The target is a plasmid stabilization protein from Bacillota.

Target sequence: MVMQNVNLAYKLIYRKEAVKFLAKQEKEVQERIAIALKGLLYIPPQGDIKKMRGHQGLYRLRVGTYRILFRIDHHEQMIYIEAIGNRGDVY

Starting minibinder: MSEEEVMKLGKSIGVMLLPAIIKDGNPEYIAGPPPPSDEYLEFVKKRFPKDYDGILKLIKKRLQ

Folding the sequences together gives this model.
Amino acid sequence: MVMQNVNLAYKLIYRKEAVKFLAKQEKEVQERIAIALKGLLYIPPQGDIKKMRGHQGLYRLRVGTYRILFRIDHHEQMIYIEAIGNRGDVY
Amino acid sequence: MSEEEVMKLGKSIGVMLLPAIIKDGNPEYIAGPPPPSDEYLEFVKKRFPKDYDGILKLIKKRLQ
């Protein structure tokens, strides 16, 4: 049984550059990433998440070929979307 | 990014993106429900007081 608790107190804050990257993507990509980011608001957070070693409080969420770097401020109950990028092909 | 581009993105991803200056004086965007609840507006007023009036104007403009 899966009970999904959403933490209504937490808010997503997008860095300007993350917004700029996302705005350049096709609508279907925008929607996929948006759904995955909403998963971060669940208790426990949902998704392919890893803590970034050697970086203070930095996490990575993977969505297909995309990666999303984020930080959590538990005191202010904010999740900062620091960067969104594509690992993509080199060709 | 222009306000029009931000509004288009917000519509595509099902949130209202609201600009704020949080750190370093650089603009950032808060994601809120469309339309924002009273609870959300209180959050914005409390946490982003310098940006609140501007955010309210953007919300009103977008919602008519």

All structures and outcomes here are computed predictions, and none has been confirmed by experiment.

## Candidate 1: R47N

Arg47, in the binder's second helix, forms a salt bridge with target Glu76 and a hydrogen bond to its backbone. What R47N does is sharply reduce predicted binding. The variant has no reliable pose, but asparagine is shorter and uncharged, so it probably cannot replace those interactions. Arg47 stays.

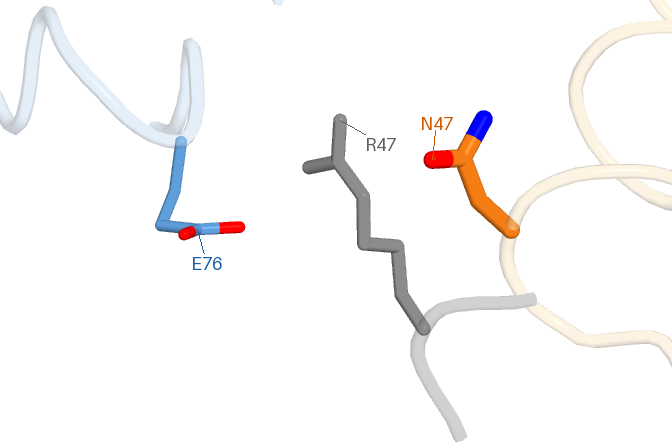
R47N beside target Glu76, with the old side chain in gray, the new one in orange and target residues in blue. Each close-up shows one of several predicted models, with close polar atoms joined by dashes; the text follows the consensus of the predictions, so the two can differ.

## Candidate 2: I30H

Ile30, on the binder's second strand, rests against target Ile13. In the I30H variant, predicted recognition of the target is far poorer than in the starting design. Its placement is uncertain, though a polar imidazole ring is likely a poor partner for that hydrocarbon side chain. Ile30 is retained.

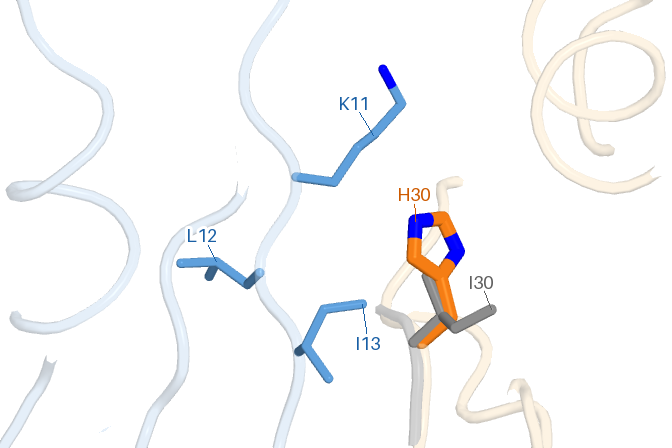
I30H with target Lys11, Leu12 and Ile13.

## Candidate 3: S12L

Ser12, in the binder's first helix, hydrogen-bonds to target Gln30. The model suggests that S12L leaves affinity much lower than before, and it settles on no clear binding arrangement. Leucine both removes the hydroxyl and adds greasy bulk among polar neighbors, and either could be responsible. The mutation is dropped.

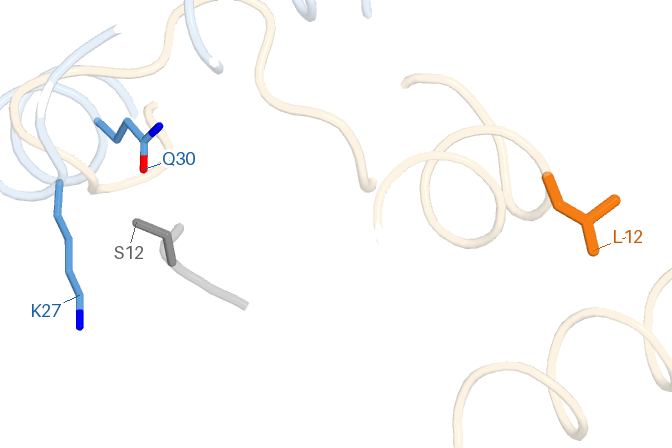
S12L laid onto the earlier design's pose, near target Lys27 and Gln30.

## Candidate 4: I22D

Ile22, on the binder's first strand, touches target Tyr80. With I22D, the binder is predicted to outperform the starting design by a wide margin. Asp22 forms a salt bridge with target Arg15. Nearby, binder Glu28 stops leaning on that arginine, and binder Pro27 meets target Lys16. Pairing charges seems to be worth more here than the hydrophobic contact. I22D is carried forward as the best design so far.

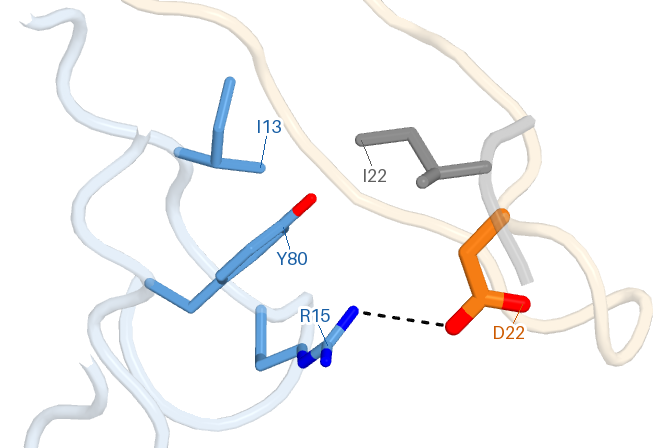
I22D with target Ile13, Arg15 and Tyr80.

## Candidate 5: D22L

D22L replaces the aspartate paired with target Arg15 by a leucine. The binder carrying it is predicted to underperform the best design so far. Leu22 lies against target Ile13 and Tyr80, and binder Glu28 regains its contact with Arg15, but these apparently do not repay the lost salt bridge. Both hydrophobic residues rank below Asp22, which stays.

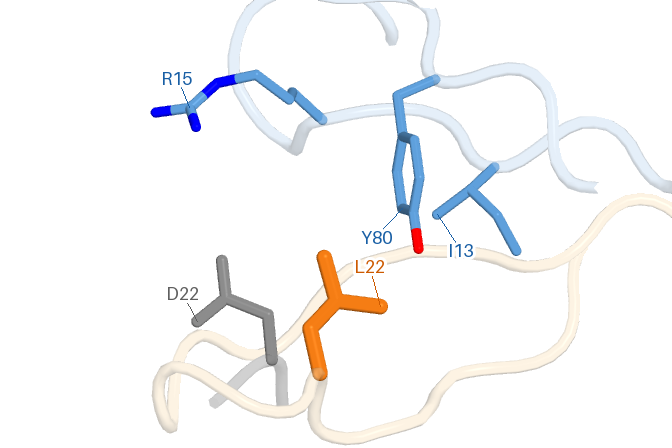
D22L with target Ile13, Arg15 and Tyr80.

## Candidate 6: L9R

Leu9, in the binder's first helix, nestles among target Val19, Leu22, Ala23 and Gln30. The mutation under evaluation is L9R, and the result is modelled as a much looser binder. No dependable pose emerges, plausibly because a long, charged side chain is costly to bury in this mostly nonpolar patch. Leu9 is kept.

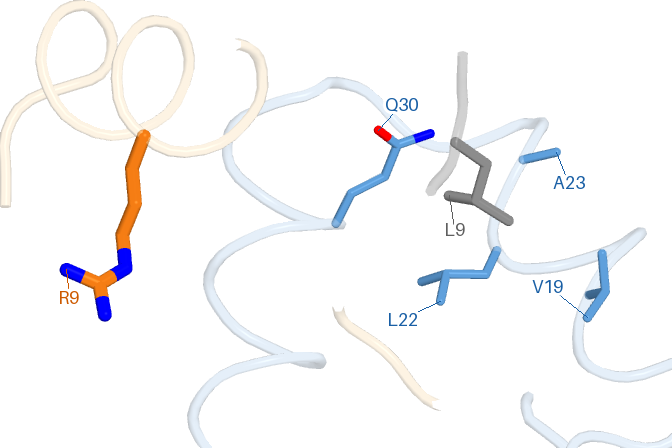
L9R laid onto the earlier design's pose, among target Val19, Leu22, Ala23 and Gln30.

## Candidate 7: L9I

L9I swaps the leucine in that same patch for its isomer, which branches closer to the backbone. What this does, basically, is leave predicted binding as it was. Ile9 keeps only the contact with target Ala23, suggesting that hydrophobic character matters more here than an exact fit. With no clear gain, Leu9 remains.

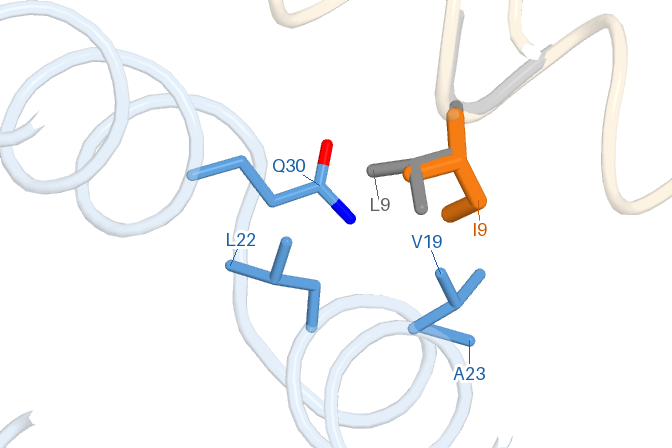
L9I with target Val19, Leu22, Ala23 and Gln30.

## Candidate 8: F43V

Phe43, in the binder's second helix, presses against target Lys11 and Met78. In the F43V variant, computed recognition is far poorer than in the best design so far. Val43 reaches only Lys11, and binder Phe48 also loses touch with Met78. Valine is probably too small to hold this cluster together, and it is not adopted.

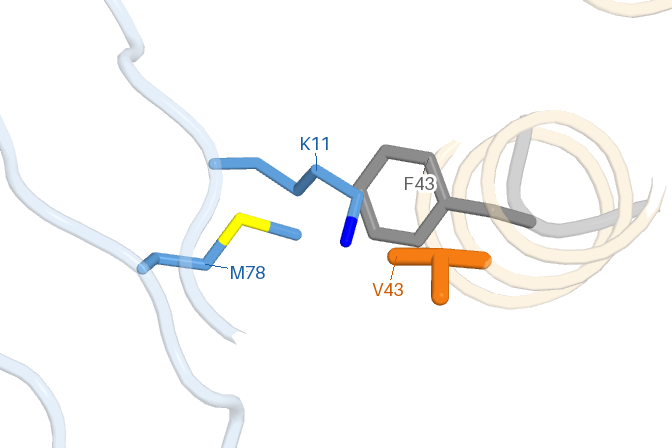
F43V with target Lys11 and Met78.

## Candidate 9: F43Y

F43Y adds a hydroxyl to the same ring beside target Lys11 and Met78. The model suggests that this leaves affinity much lower than before. Like valine, Tyr43 keeps the Lys11 contact and loses Met78. The polar tip may prevent the ring from seating against the methionine, so aromaticity alone seems insufficient. Phe43 stays.

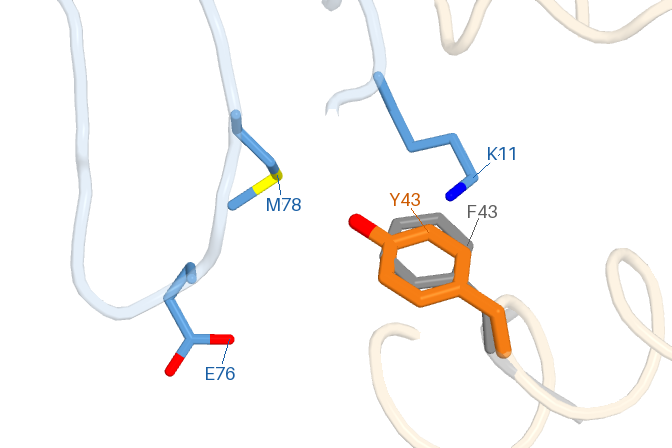
F43Y with target Lys11, Glu76 and Met78.

## Candidate 10: I13E

The binder's own Ile13, in its first helix, contacts target Gln30 and Ala34, while its backbone hydrogen-bonds to Lys38. With I13E, the binder is expected to fall far short of the best design so far. Its pose is unresolved, but placing a carboxylate against nonpolar Ala34 likely costs more than the nearby lysine could offset. The mutation is set aside.

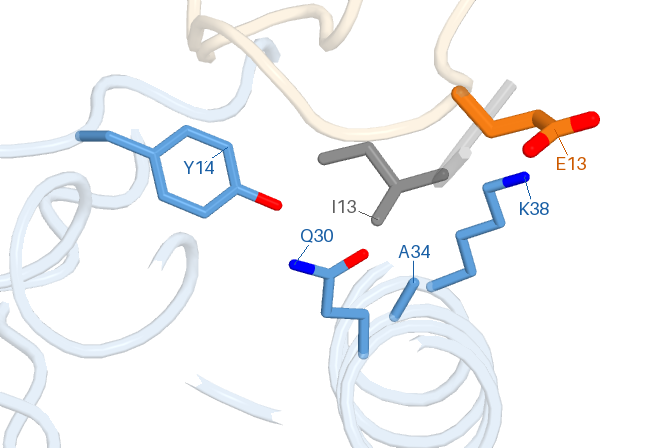
I13E laid onto the earlier design's pose, with target Tyr14, Gln30, Ala34 and Lys38.

## Candidate 11: M1Y

Met1, at the binder's amino terminus, lies across target Val19, Lys20 and Ala23. Carrying M1Y, the binder trails the best design so far in predicted binding. Tyr1 still touches Lys20 and Ala23 and adds a hydrogen bond to the Lys20 backbone, but it gives up Val19. Flexible methionine may follow this helical surface better, and it is retained.

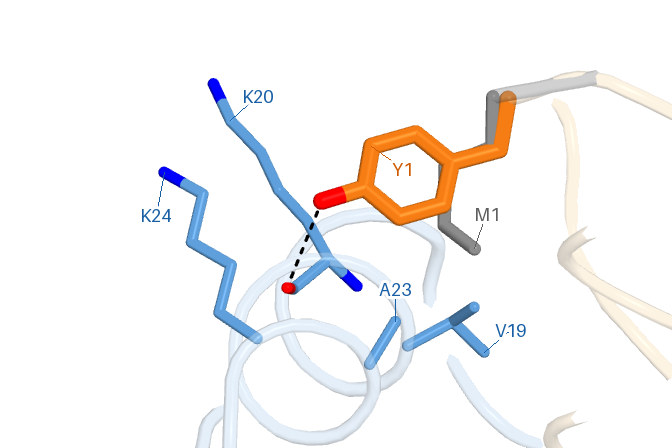
M1Y with target Val19, Lys20, Ala23 and Lys24.

## Candidate 12: A31E

Ala31, on the binder's second strand, shares a backbone hydrogen bond with target Leu12 and sits against Leu12 and Tyr14. Here A31E is evaluated, and the predicted result is a far looser binder. It cannot be placed with confidence. Extra size and charge so close to the paired strands may disrupt their alignment. Ala31 stays.

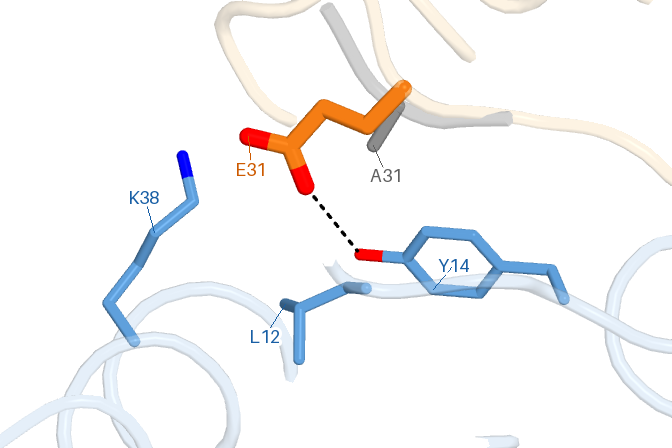
A31E with target Leu12, Tyr14 and Lys38.

## Candidate 13: S12T

S12T adds a methyl group to the binder serine that hydrogen-bonds to target Gln30. Its effect is to leave predicted binding essentially unchanged. Thr12 trades that bond for contacts with target Lys27 and Glu31. Set beside S12L, this suggests that a small polar residue matters more than the particular hydrogen bond. Ser12 is kept.

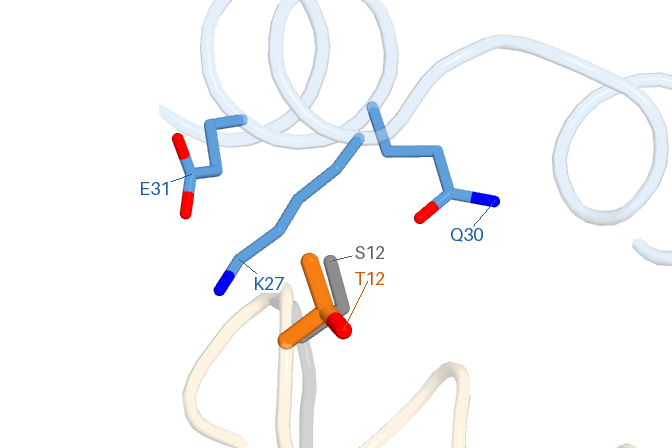
S12T with target Lys27, Gln30 and Glu31.

## Candidate 14: A31W

A31W puts an indole ring where binder Ala31 meets target Leu12 and Tyr14. In this variant, modelled recognition is much poorer than in the best design so far. There is no trustworthy pose to inspect, but tryptophan is uncharged, so bulk alone may be enough to disturb the strand pairing. The alanine remains.

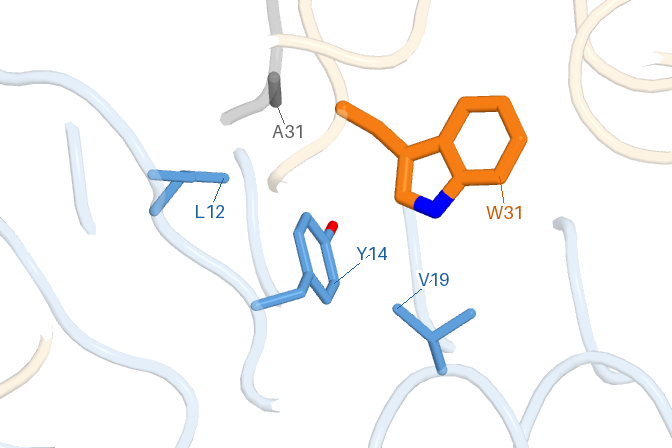
A31W laid onto the earlier design's pose, with target Leu12, Tyr14 and Val19.

## Candidate 15: I13M

I13M places a longer, unbranched side chain where binder Ile13 touches target Gln30 and Ala34. The model suggests that it leaves affinity higher than before. Met13 keeps Ala34 and reaches target Tyr14 and Leu22, while binder Ser12 now rests against Gln30. Methionine likely extends further into the hydrophobic surface without the charge that glutamate brings. I13M joins I22D in the best design so far.

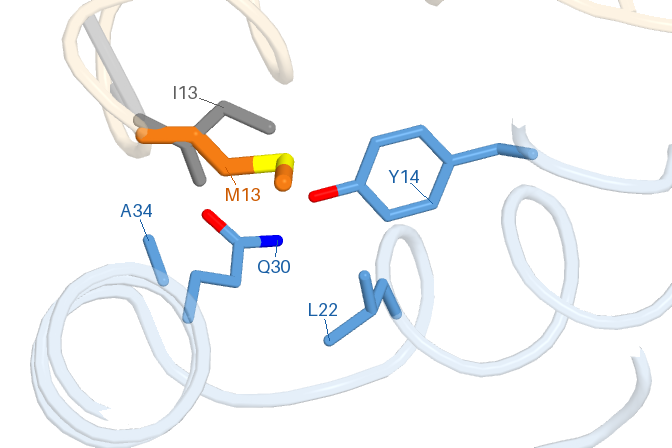
I13M with target Tyr14, Leu22, Gln30 and Ala34.

## Candidate 16: E28V

Glu28, on the binder's second strand, now leans on target Ile13. With E28V, the binder is predicted to outperform the best design so far. Val28 holds the same contact, and binder Phe43 also reaches that isoleucine. Valine favors strands and suits a nonpolar neighbor, and either property may contribute. E28V is carried forward with I13M/I22D.

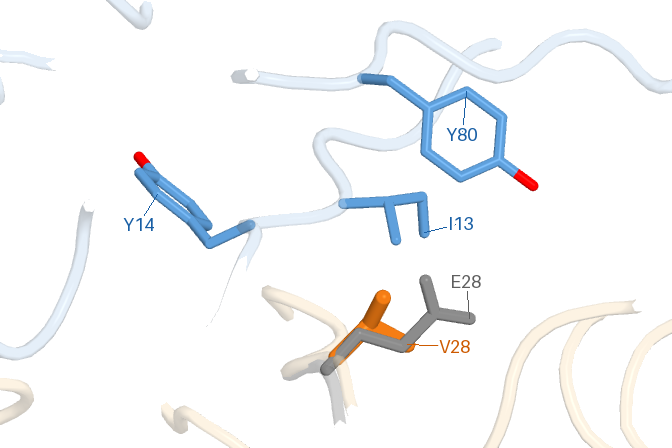
E28V with target Ile13, Tyr14 and Tyr80.

## Candidate 17: V15A

Val15, in a binder loop, only grazes target Lys38. The binder carrying V15A roughly matches the best design so far in predicted binding. Ala15 makes no consistent contact with the target, so this side chain probably contributes little to the interface. Val15 is left in place.

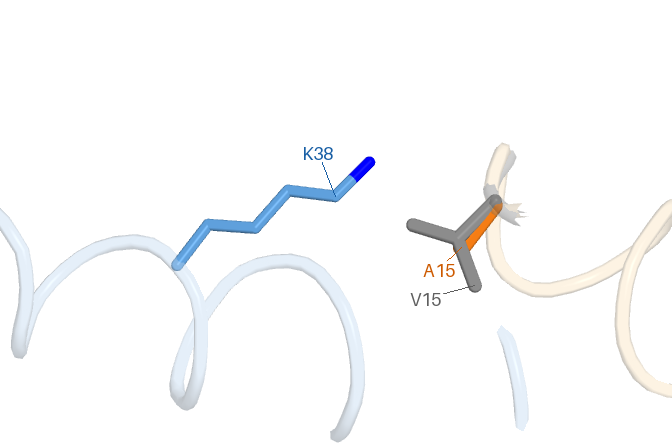
V15A near target Lys38.

## Candidate 18: A31I

A31I introduces a branched hydrophobic side chain at binder Ala31, next to target Leu12 and Tyr14. The resulting binder is expected to be far looser than the best design so far. Ile31 touches both residues but loses the backbone hydrogen bond to Leu12. Binder Leu17 and Phe43 part from target Tyr14 and Ile13, respectively, and binder Arg47 loses its bond to the target Glu76 backbone. The added bulk seems to shift the whole interface, and Ala31 stays.

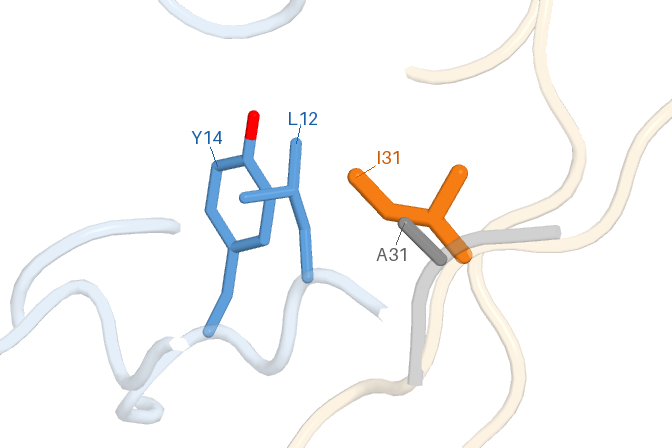
A31I with target Leu12 and Tyr14.

## Candidate 19: A31F

A31F gives the same alanine, beside target Leu12 and Tyr14, a flat aromatic ring. What it does is greatly reduce predicted binding. Phe31 keeps the backbone hydrogen bond and both neighbors, and even reaches target Lys38, so the contacts do not explain the drop. Crowding is a possible cause that fits every replacement tried here. The mutation is not kept.

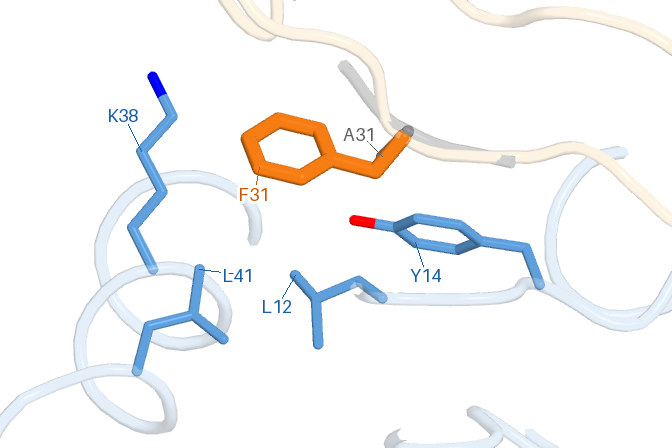
A31F with target Leu12, Tyr14, Lys38 and Leu41.

## The final design and what the target favors

The best design overall carries I13M/I22D/E28V and is predicted to bind far better than the starting design, with a confidently modelled interface.

Final sequence: MSEEEVMKLGKSMGVMLLPAIDKDGNPVYIAGPPPPSDEYLEFVKKRFPKDYDGILKLIKKRLQ

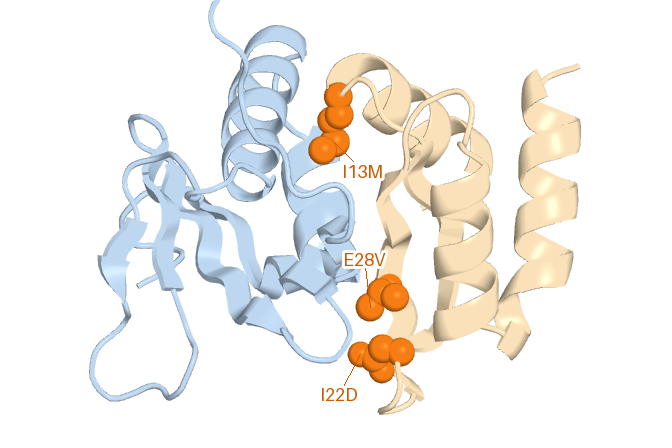
The final complex, with the target in pale blue, the binder in pale orange and the side chains that differ from the start as orange spheres.

The predictions favor a binder that pairs a strand with the target's own, joining the backbones of binder Tyr29 and Ala31 to target Tyr14 and Leu12. Position 31 does best small, since the charged, branched and aromatic replacements all fare far worse than alanine. Nonpolar Val28 and Ile30 on that strand suit target Ile13. At binder position 22, aspartate is preferred over isoleucine or leucine, possibly because target Arg15 is near, although their salt bridge is not evident in the final model.

Along the target's helices, the predictions favor aliphatic or flexible hydrophobic residues on the binder: methionine at positions 1 and 13, and leucine or isoleucine at 9. Position 12 accepts a small polar serine or threonine, while loop position 15 tolerates valine or alanine. On the binder's second helix, the preferred residues are Phe43 against target Met78 and Arg47 paired with target Glu76.

The changes the predictions argue against are charge at binder positions 9 and 13, polar rings at 1, 30 and 43, bulk at 12 and 31, and shorter side chains at 43 and 47.